# Side-chain substitutions in a minibinder against soluble cytochrome b562

A loop tyrosine stood out at the edge of the binding site on soluble cytochrome b562 from Gammaproteobacteria, flanked by acidic residues and next to a methionine-rich helical surface.

Target sequence: MRKIMHTVIIGTALLLSTSVMAGSDGVEHAMKMMNKSYRAALKEEDVTSFRKDMQDLKSTAESILNGPVEGYDRETYVAGMSLLIDEVTAVESTAEKEGLDAGKIAAQKLGSMMRKYHNKLGVD

Starting binder sequence: MDELERNFRFAERMARSGRINLFFLFFLQMMIEALENEVRKLPPDSPRARRLRRRLRRLRRRLREKERAFEAQ

This is the structural model for those sequences.
């Protein structure tokens, strides 16, 4: 089991490195995978599987933390991606310490935070 | 191609995507904010700044459209 995970992680890292240099396709794929992990976590019935899904989500977010292009306002990008990674870490920690139900509640709150993020940015 | 134009084209490709999910919206929001910050650094009356502000308005409109579609799910 762990050998399979290490192989997938190594392959993912290589693909994401190439995709970052190639542009938006790698980022779009990462967003799809993060959403898949998130939705899977909300459906899990045991804490171990929930935590695994949240760990996969975090790893995917970390793989694109630095962004795909130079000269991008990196402070804004890194701040937003770091916020996401910190919140996902907190969700996993909650599940570890307080169990599956608490973890799922925390994950739903993360979704609410992410939806509200654009209200702070969309000021005209 | 300069970096700002490259970043605009990247965001525009992402905005043209049919994908609507929580993380995609979050990422697109961050890209648009970063572009707004960069455009504010340009001379405000320059033809380039005016063109880029029009592109930003289109990006924000597309983001709002995606947000409405997401909330309707």
């Amino acid at each position: 089991m762990r050998k399979i995970m290490h192989t997938v992680i190594i392959g993912t890292a290589l693909l994401l490195s190439t995709s970052v240099m190639a542009g938006s396709d790698g980022v779009e794929h990462a967003m799809k995978m993060m959403n898949k992990s998130y939705r899977a976590a909300l459906k899990e019935e045991d804490v171990t599987s929930f935590r695994k899904d949240m760990q996969d989500l975090k790893s995917t977010a970390e793989s694109i933390l630095n962004g795909p292009v130079e000269g991008y306002d990196r402070e804004t990008y890194v701040a937003g991606m770091s916020l996401l990674i910190d919140e996902v870490t907190a969700v996993e920690s909650t599940a570890e310490k307080e169990g599956l139900d608490a973890g799922k509640i925390a994950a739903q709150k993360l979704g609410s935070m992410m939806r509200k993020y654009h209200n702070k940015l969309g000021v005209d | 191609m300069d970096e700002l134009e490259r970043n605009f084209r990247f965001a525009e490709r992402m905005a043209r995507s049919g994908r609507i999910n929580l993380f995609f919206l979050f990422f697109l929001q961050m890209m648009i904010e970063a572009l707004e910050n960069e455009v504010r650094k340009l001379p405000p009356d320059s033809p380039r700044a005016r063109r880029l502000r029009r592109r930003l308005r289109r990006l924000r409109r597309r983001l709002r459209e995606k947000e409405r579609a997401f909330e309707a799910q």

The 73-residue binder had three helices and met the target mainly through helix 2. All structures and binding effects described here came from computation rather than measurement. Each mutant was compared with the reference, the best design up to that point.

## 1. M14V, R19D, N21H and F23Y

Given these substitutions, predicted binding dropped sharply, and no reliable complex was obtained. In the reference, binder F23 sat among target M34, N35, Y38, L57, L84 and M114, a largely nonpolar pocket that may tolerate a hydroxyl poorly. In the binder's loop, R19D put an acid where arginine had paired with target E28, and N21H altered a contact with target N35. Binder M14 had no stable partner. No single substitution could be blamed.

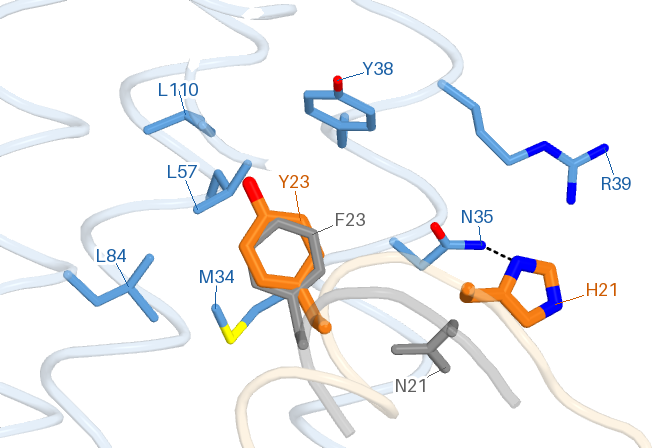
Binder F23Y and N21H (old side chains gray, new ones orange) with target residues in blue, including M34, N35, Y38 and L84. The close-ups each come from a single predicted structure, whose polar contacts are dashed; the discussion ignores those that don't recur across predictions.

## 2. L22F and F27L

Against the reference, the L22F/F27L mutant was predicted to be much weaker. At the start of helix 2, binder F22 left target Y38 and reached L84, L110 and M113. Binder L27 kept the phenylalanine's partners, target V27, M31 and Y77, but may have filled the space less well. Both positions stayed hydrophobic, suggesting that shape mattered too.

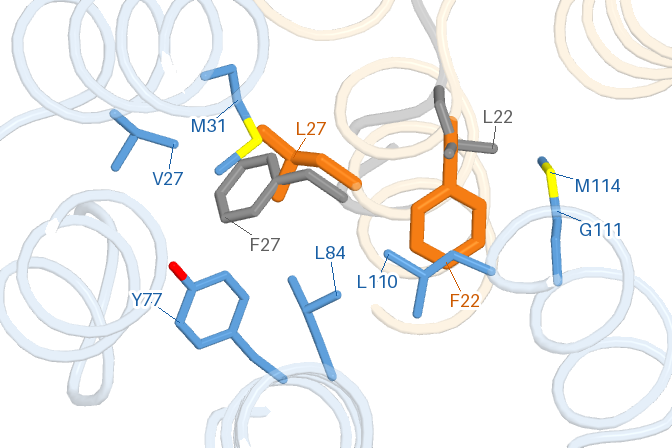
Binder L22F and F27L with target V27, M31, Y77, L84, L110, G111 and M114.

## 3. E71K

The computed binding outlook for E71K was neutral. Binder E71, on helix 3, only grazed target R115, and the lysine found no lasting partner. The position was probably too peripheral for a charge reversal to matter, and the substitution was not kept.

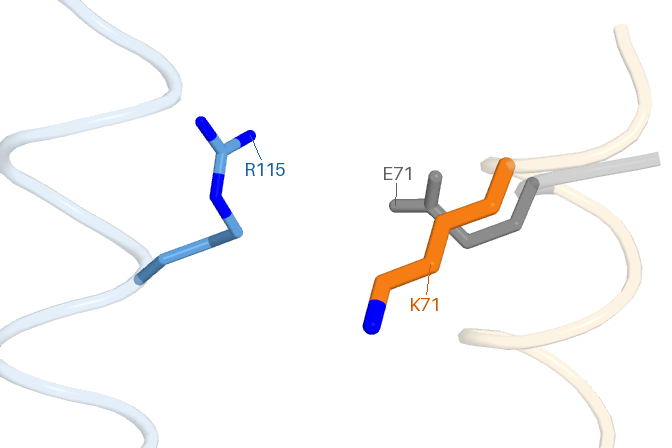
Binder E71K with target R115.

## 4. F24L, M31E, A34L and N37Q

Where these helix 2 substitutions were made, predicted affinity fell steeply, leaving no dependable model of the complex. Binder F24 had rested on target M31, binder M31 and A34 on target Y72, and binder N37 had hydrogen-bonded to target D73 and T76. A new acid beside this acidic loop, extra bulk at position 34 or an overlong amide could each have contributed.

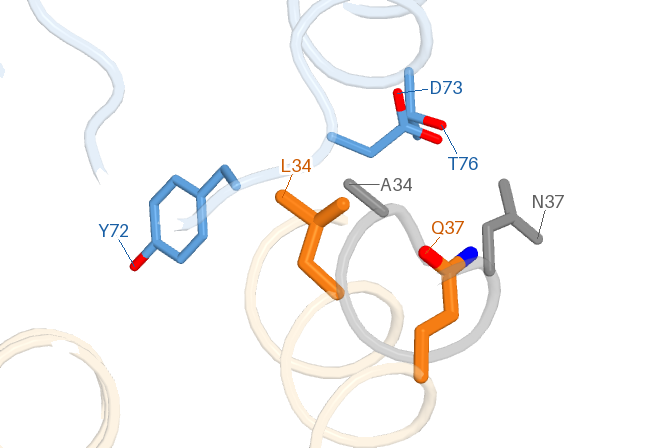
Binder A34L and N37Q with target Y72, D73 and T76.

## 5. R19D, L22F, E33R and E67M

Of the reference and this mutant, neither was predicted to be the better binder. Binder D19 gave up the salt bridge to target E28, and binder F22 again exchanged target Y38 for L84, L110 and M113. Binder R33 still lay against target T76 and L121, while binder position 67 moved from target H118 to M114. Added nonpolar packing may have offset the losses. The reference was unchanged.

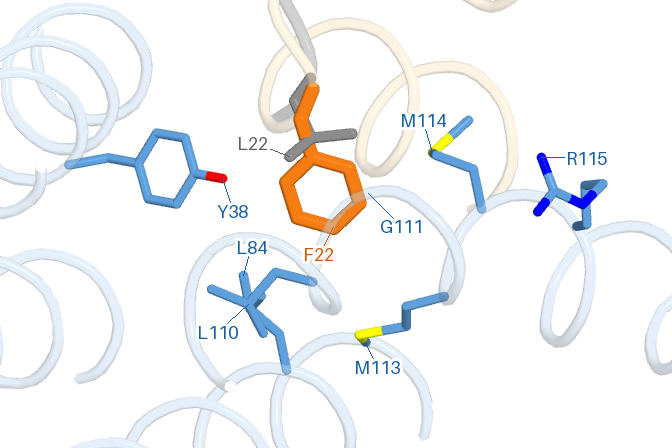
Binder L22F with target residues including Y38, L84, L110, M113 and M114.

## 6. F26M

F26M probably impaired binding, according to the prediction. Binder F26, on helix 2, lay against target G80, L84, M114 and Y117, and methionine kept all but G80. Glycine leaves a hollow on a helix surface, which a flat, rigid ring plausibly covered better than a flexible chain did.

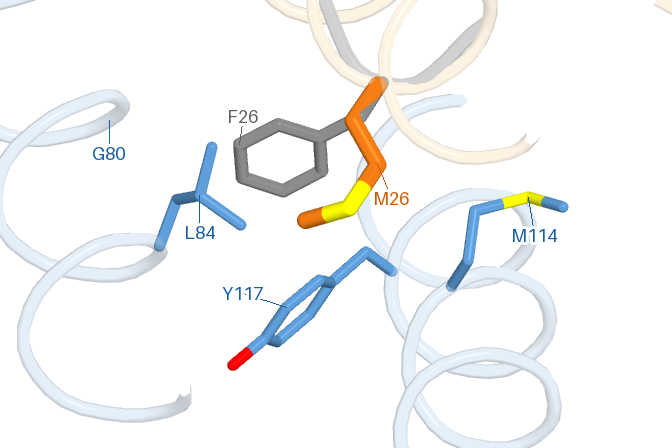
Binder F26M with target G80, L84, M114 and Y117.

## 7. F24R, M31A, E36I and F70Y

With these substitutions, predicted binding rose, and the mutant became the reference. Binder R24 preserved the contact with target M31 and added a salt bridge to target E28; arginine's aliphatic stem and charged tip suit such a border between nonpolar and acidic surface. Binder A31 still touched target Y72, with less bulk. Binder I36 reached target V123, whereas the glutamate had only brushed L121. Binder Y70 left target R115 for a marginal contact with Y38. This comparison could not apportion the gain.

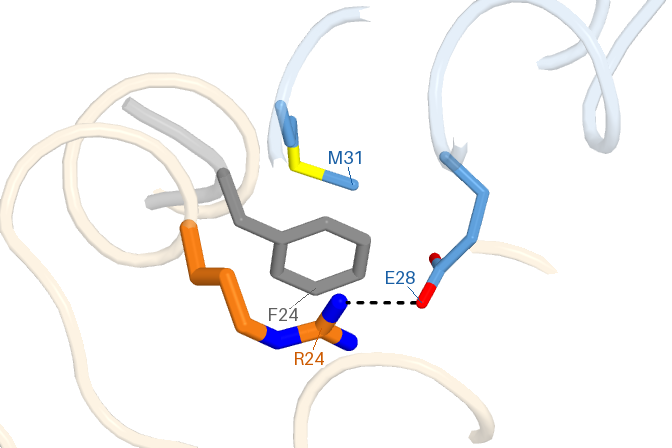
Binder F24R with target E28 and M31.

## 8. L22M and M30Q

Relative to the new reference, L22M with M30Q was computed to be far weaker. Binder M22 retained all of leucine's partners. Binder Q30, midway along helix 2, lost target Y72 and Y77 and kept only G80, and the hydrogen bond from the binder's F27 backbone to target Y72 disappeared. A polar amide in this aromatic recess was the likelier cause, although it was not tested alone.

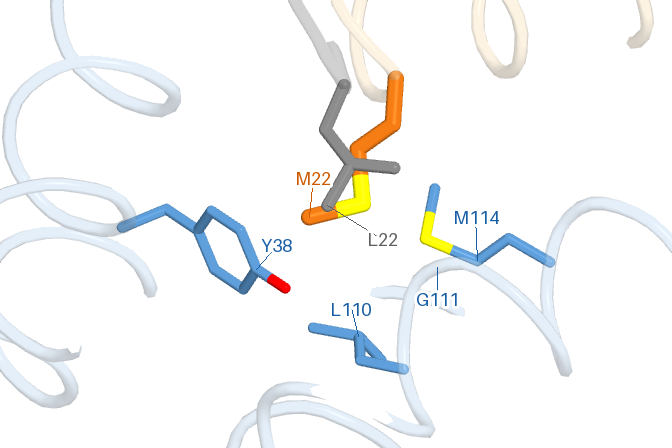
Binder L22M with target Y38, L110, G111 and M114.

## 9. M30Y

For M30Y, the predicted binding outlook was strongly negative. The tyrosine stayed on target G80 but exchanged Y72 and Y77 for T76, A79 and Y117, while binder F26 lost its own contact with target G80. The ring apparently could not fit where methionine had, and disturbed its neighbor.

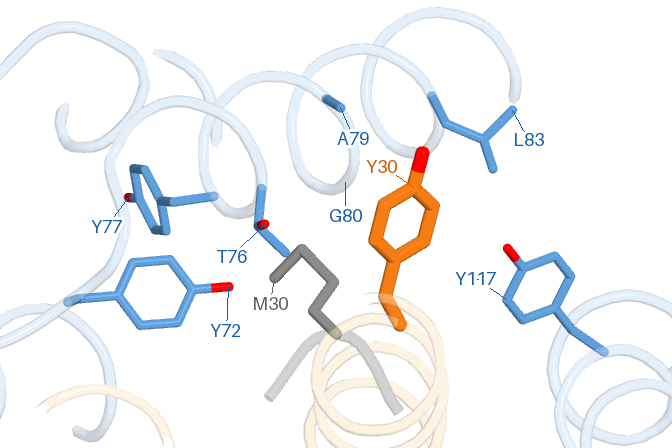
Binder M30Y with target residues including Y72, T76, Y77, G80 and Y117.

## 10. F23S and A34K

Where F23S and A34K were introduced, modelled affinity dropped greatly, and the binder could not be placed with confidence. Serine removed the ring that had occupied the pocket lined by target M31, M34, N35, Y38, L57 and L84. Lysine put a long, charged chain where a methyl group had met target T76. Either an emptied pocket or crowding could have been responsible.

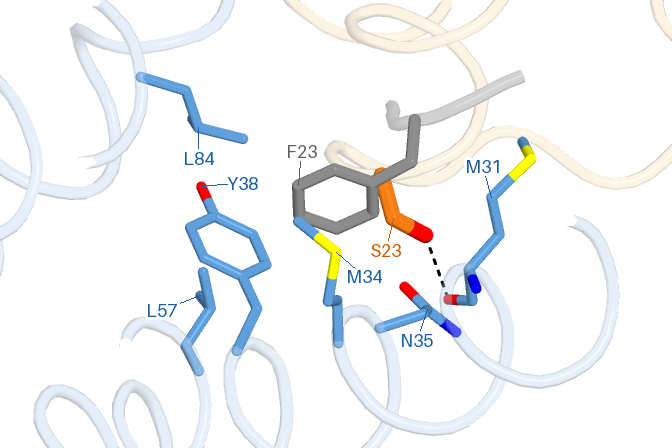
Binder F23S with target M31, M34, N35, Y38, L57 and L84.

## 11. E3A and F10I

Between the reference and the E3A/F10I mutant, the better predicted binder was the mutant, and both helix 1 substitutions were carried forward. Binder position 3 had no persistent contact before or after. Binder I10 touched target E70 and G71, where phenylalanine had touched S24, G71 and Y72. Binder Q29 gained a hydrogen bond to the backbone of target M114, and binder M30 reached target M81. The smaller side chain may have let helix 2 settle, and removing an acid may have eased repulsion from the acidic loop.

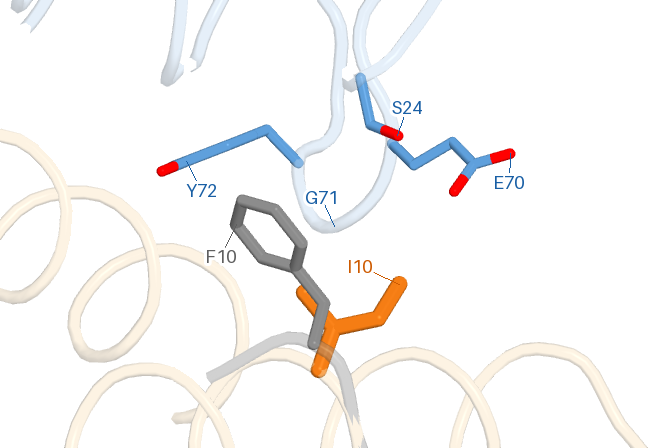
Binder F10I with target S24, E70, G71 and Y72.

## 12. A34E and R60D

A34E with R60D was expected to impair binding severely. Binder E34 left target T76 and lay against D73, bringing like charges together. Binder position 60, on helix 3, made only glancing contacts in either form. Repulsion at position 34 was therefore the more plausible cause, though the salt bridge between binder R19 and target E28 was also lost.

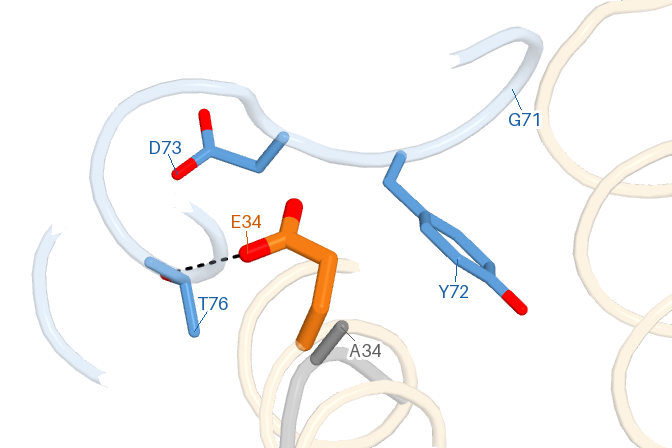
Binder A34E with target G71, Y72, D73 and T76.

## 13. L22F

Given L22F alone, predicted binding dropped. Leucine had contacted target Y38, L110 and M114, whereas phenylalanine contacted L110, G111 and M113, suggesting that the ring fitted leucine's place poorly. Such a penalty may have contributed to the result for mutant 2 and been masked by the other substitutions in mutant 5.

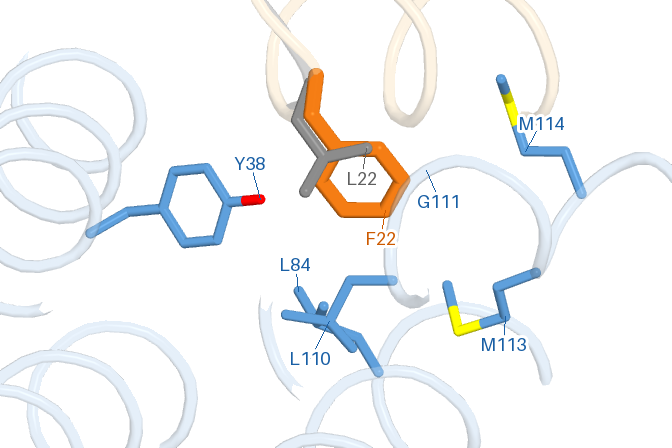
Binder L22F with target Y38, L84, L110, G111, M113 and M114.

## 14. I10N and R40H

Compared with the reference, I10N with R40H was roughly equivalent in predicted binding and was not adopted. Binder N10 kept target G71 but lost E70, and binder H40, on helix 2, gave up a salt bridge to target D124. These peripheral contacts may have been worth little, or were balanced by new packing, such as binder F23 against target M114.

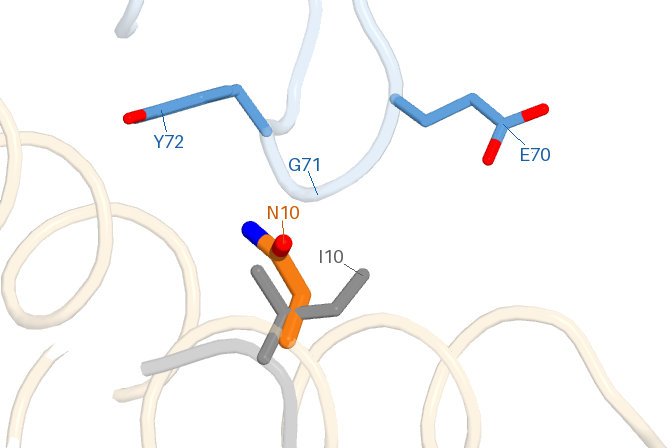
Binder I10N with target E70, G71 and Y72.

## 15. A31M

The modelled outlook for A31M, which restored the starting residue, was negative. Both side chains touched target Y72, but with methionine the binder's F27 backbone lost its hydrogen bond to that tyrosine, and binder I10 left target E70 and G71. Alanine probably gave the target loop room to approach, consistent with M31A having helped mutant 7.

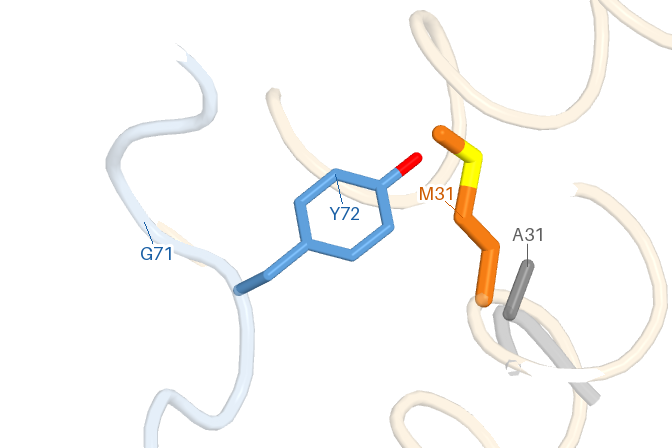
Binder A31M with target G71 and Y72.

## 16. F27Y

Where F27Y was made, predicted affinity climbed, and the substitution was kept. Binder Y27 stayed on target V27 and M31, lost M34, I64 and M81, and hydrogen-bonded to target Y72 through its side chain in place of the earlier backbone bond. The binder also shifted: its R6 formed hydrogen bonds to the backbone of target P68 and E70, while its I10 left that loop. The new polar contacts may have outweighed the lost packing.

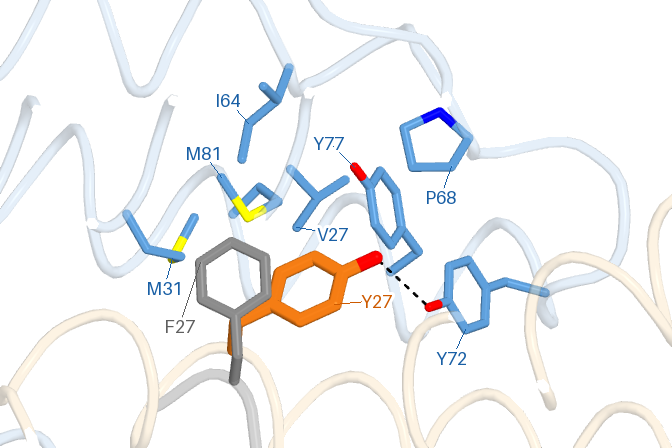
Binder F27Y with target V27, M31, I64, P68, Y72, Y77 and M81.

## The best design and the target's preferences

Mutant 16 ranked highest, with far better predicted binding than the start and a confidently modelled interface. It carried E3A, F10I, F24R, F27Y, M31A, E36I and F70Y.

Final binder sequence: MDALERNFRIAERMARSGRINLFRLFYLQMAIEALINEVRKLPPDSPRARRLRRRLRRLRRRLREKERAYEAQ

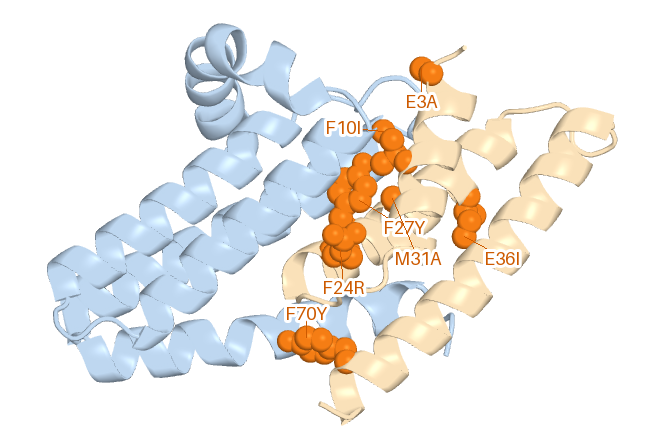
The final complex, with the target pale blue, the binder pale orange and side chains that differ from the start as orange spheres.

The predictions favored an interface carried by closely fitted hydrophobic side chains on binder helix 2: leucine at 22 against target L110 and M114, phenylalanine at 26 over target G80, and methionine at 30 beside target Y77. Phenylalanine at 23, in the pocket around target M34, Y38 and L57, also appeared important, although it was never replaced alone.

Near target Y72, they favored a hydrogen-bonding tyrosine at binder position 27 and a small residue at 31. With less certainty, because the substitutions came in groups, they favored alanine at 34 and an arginine at 24 paired with target E28. They argued against an aromatic ring at 22 or 30 and methionine at 26 or 31, and probably against polar groups at 23 or 30 and bulk or charge at 34, particularly an acid facing target D73.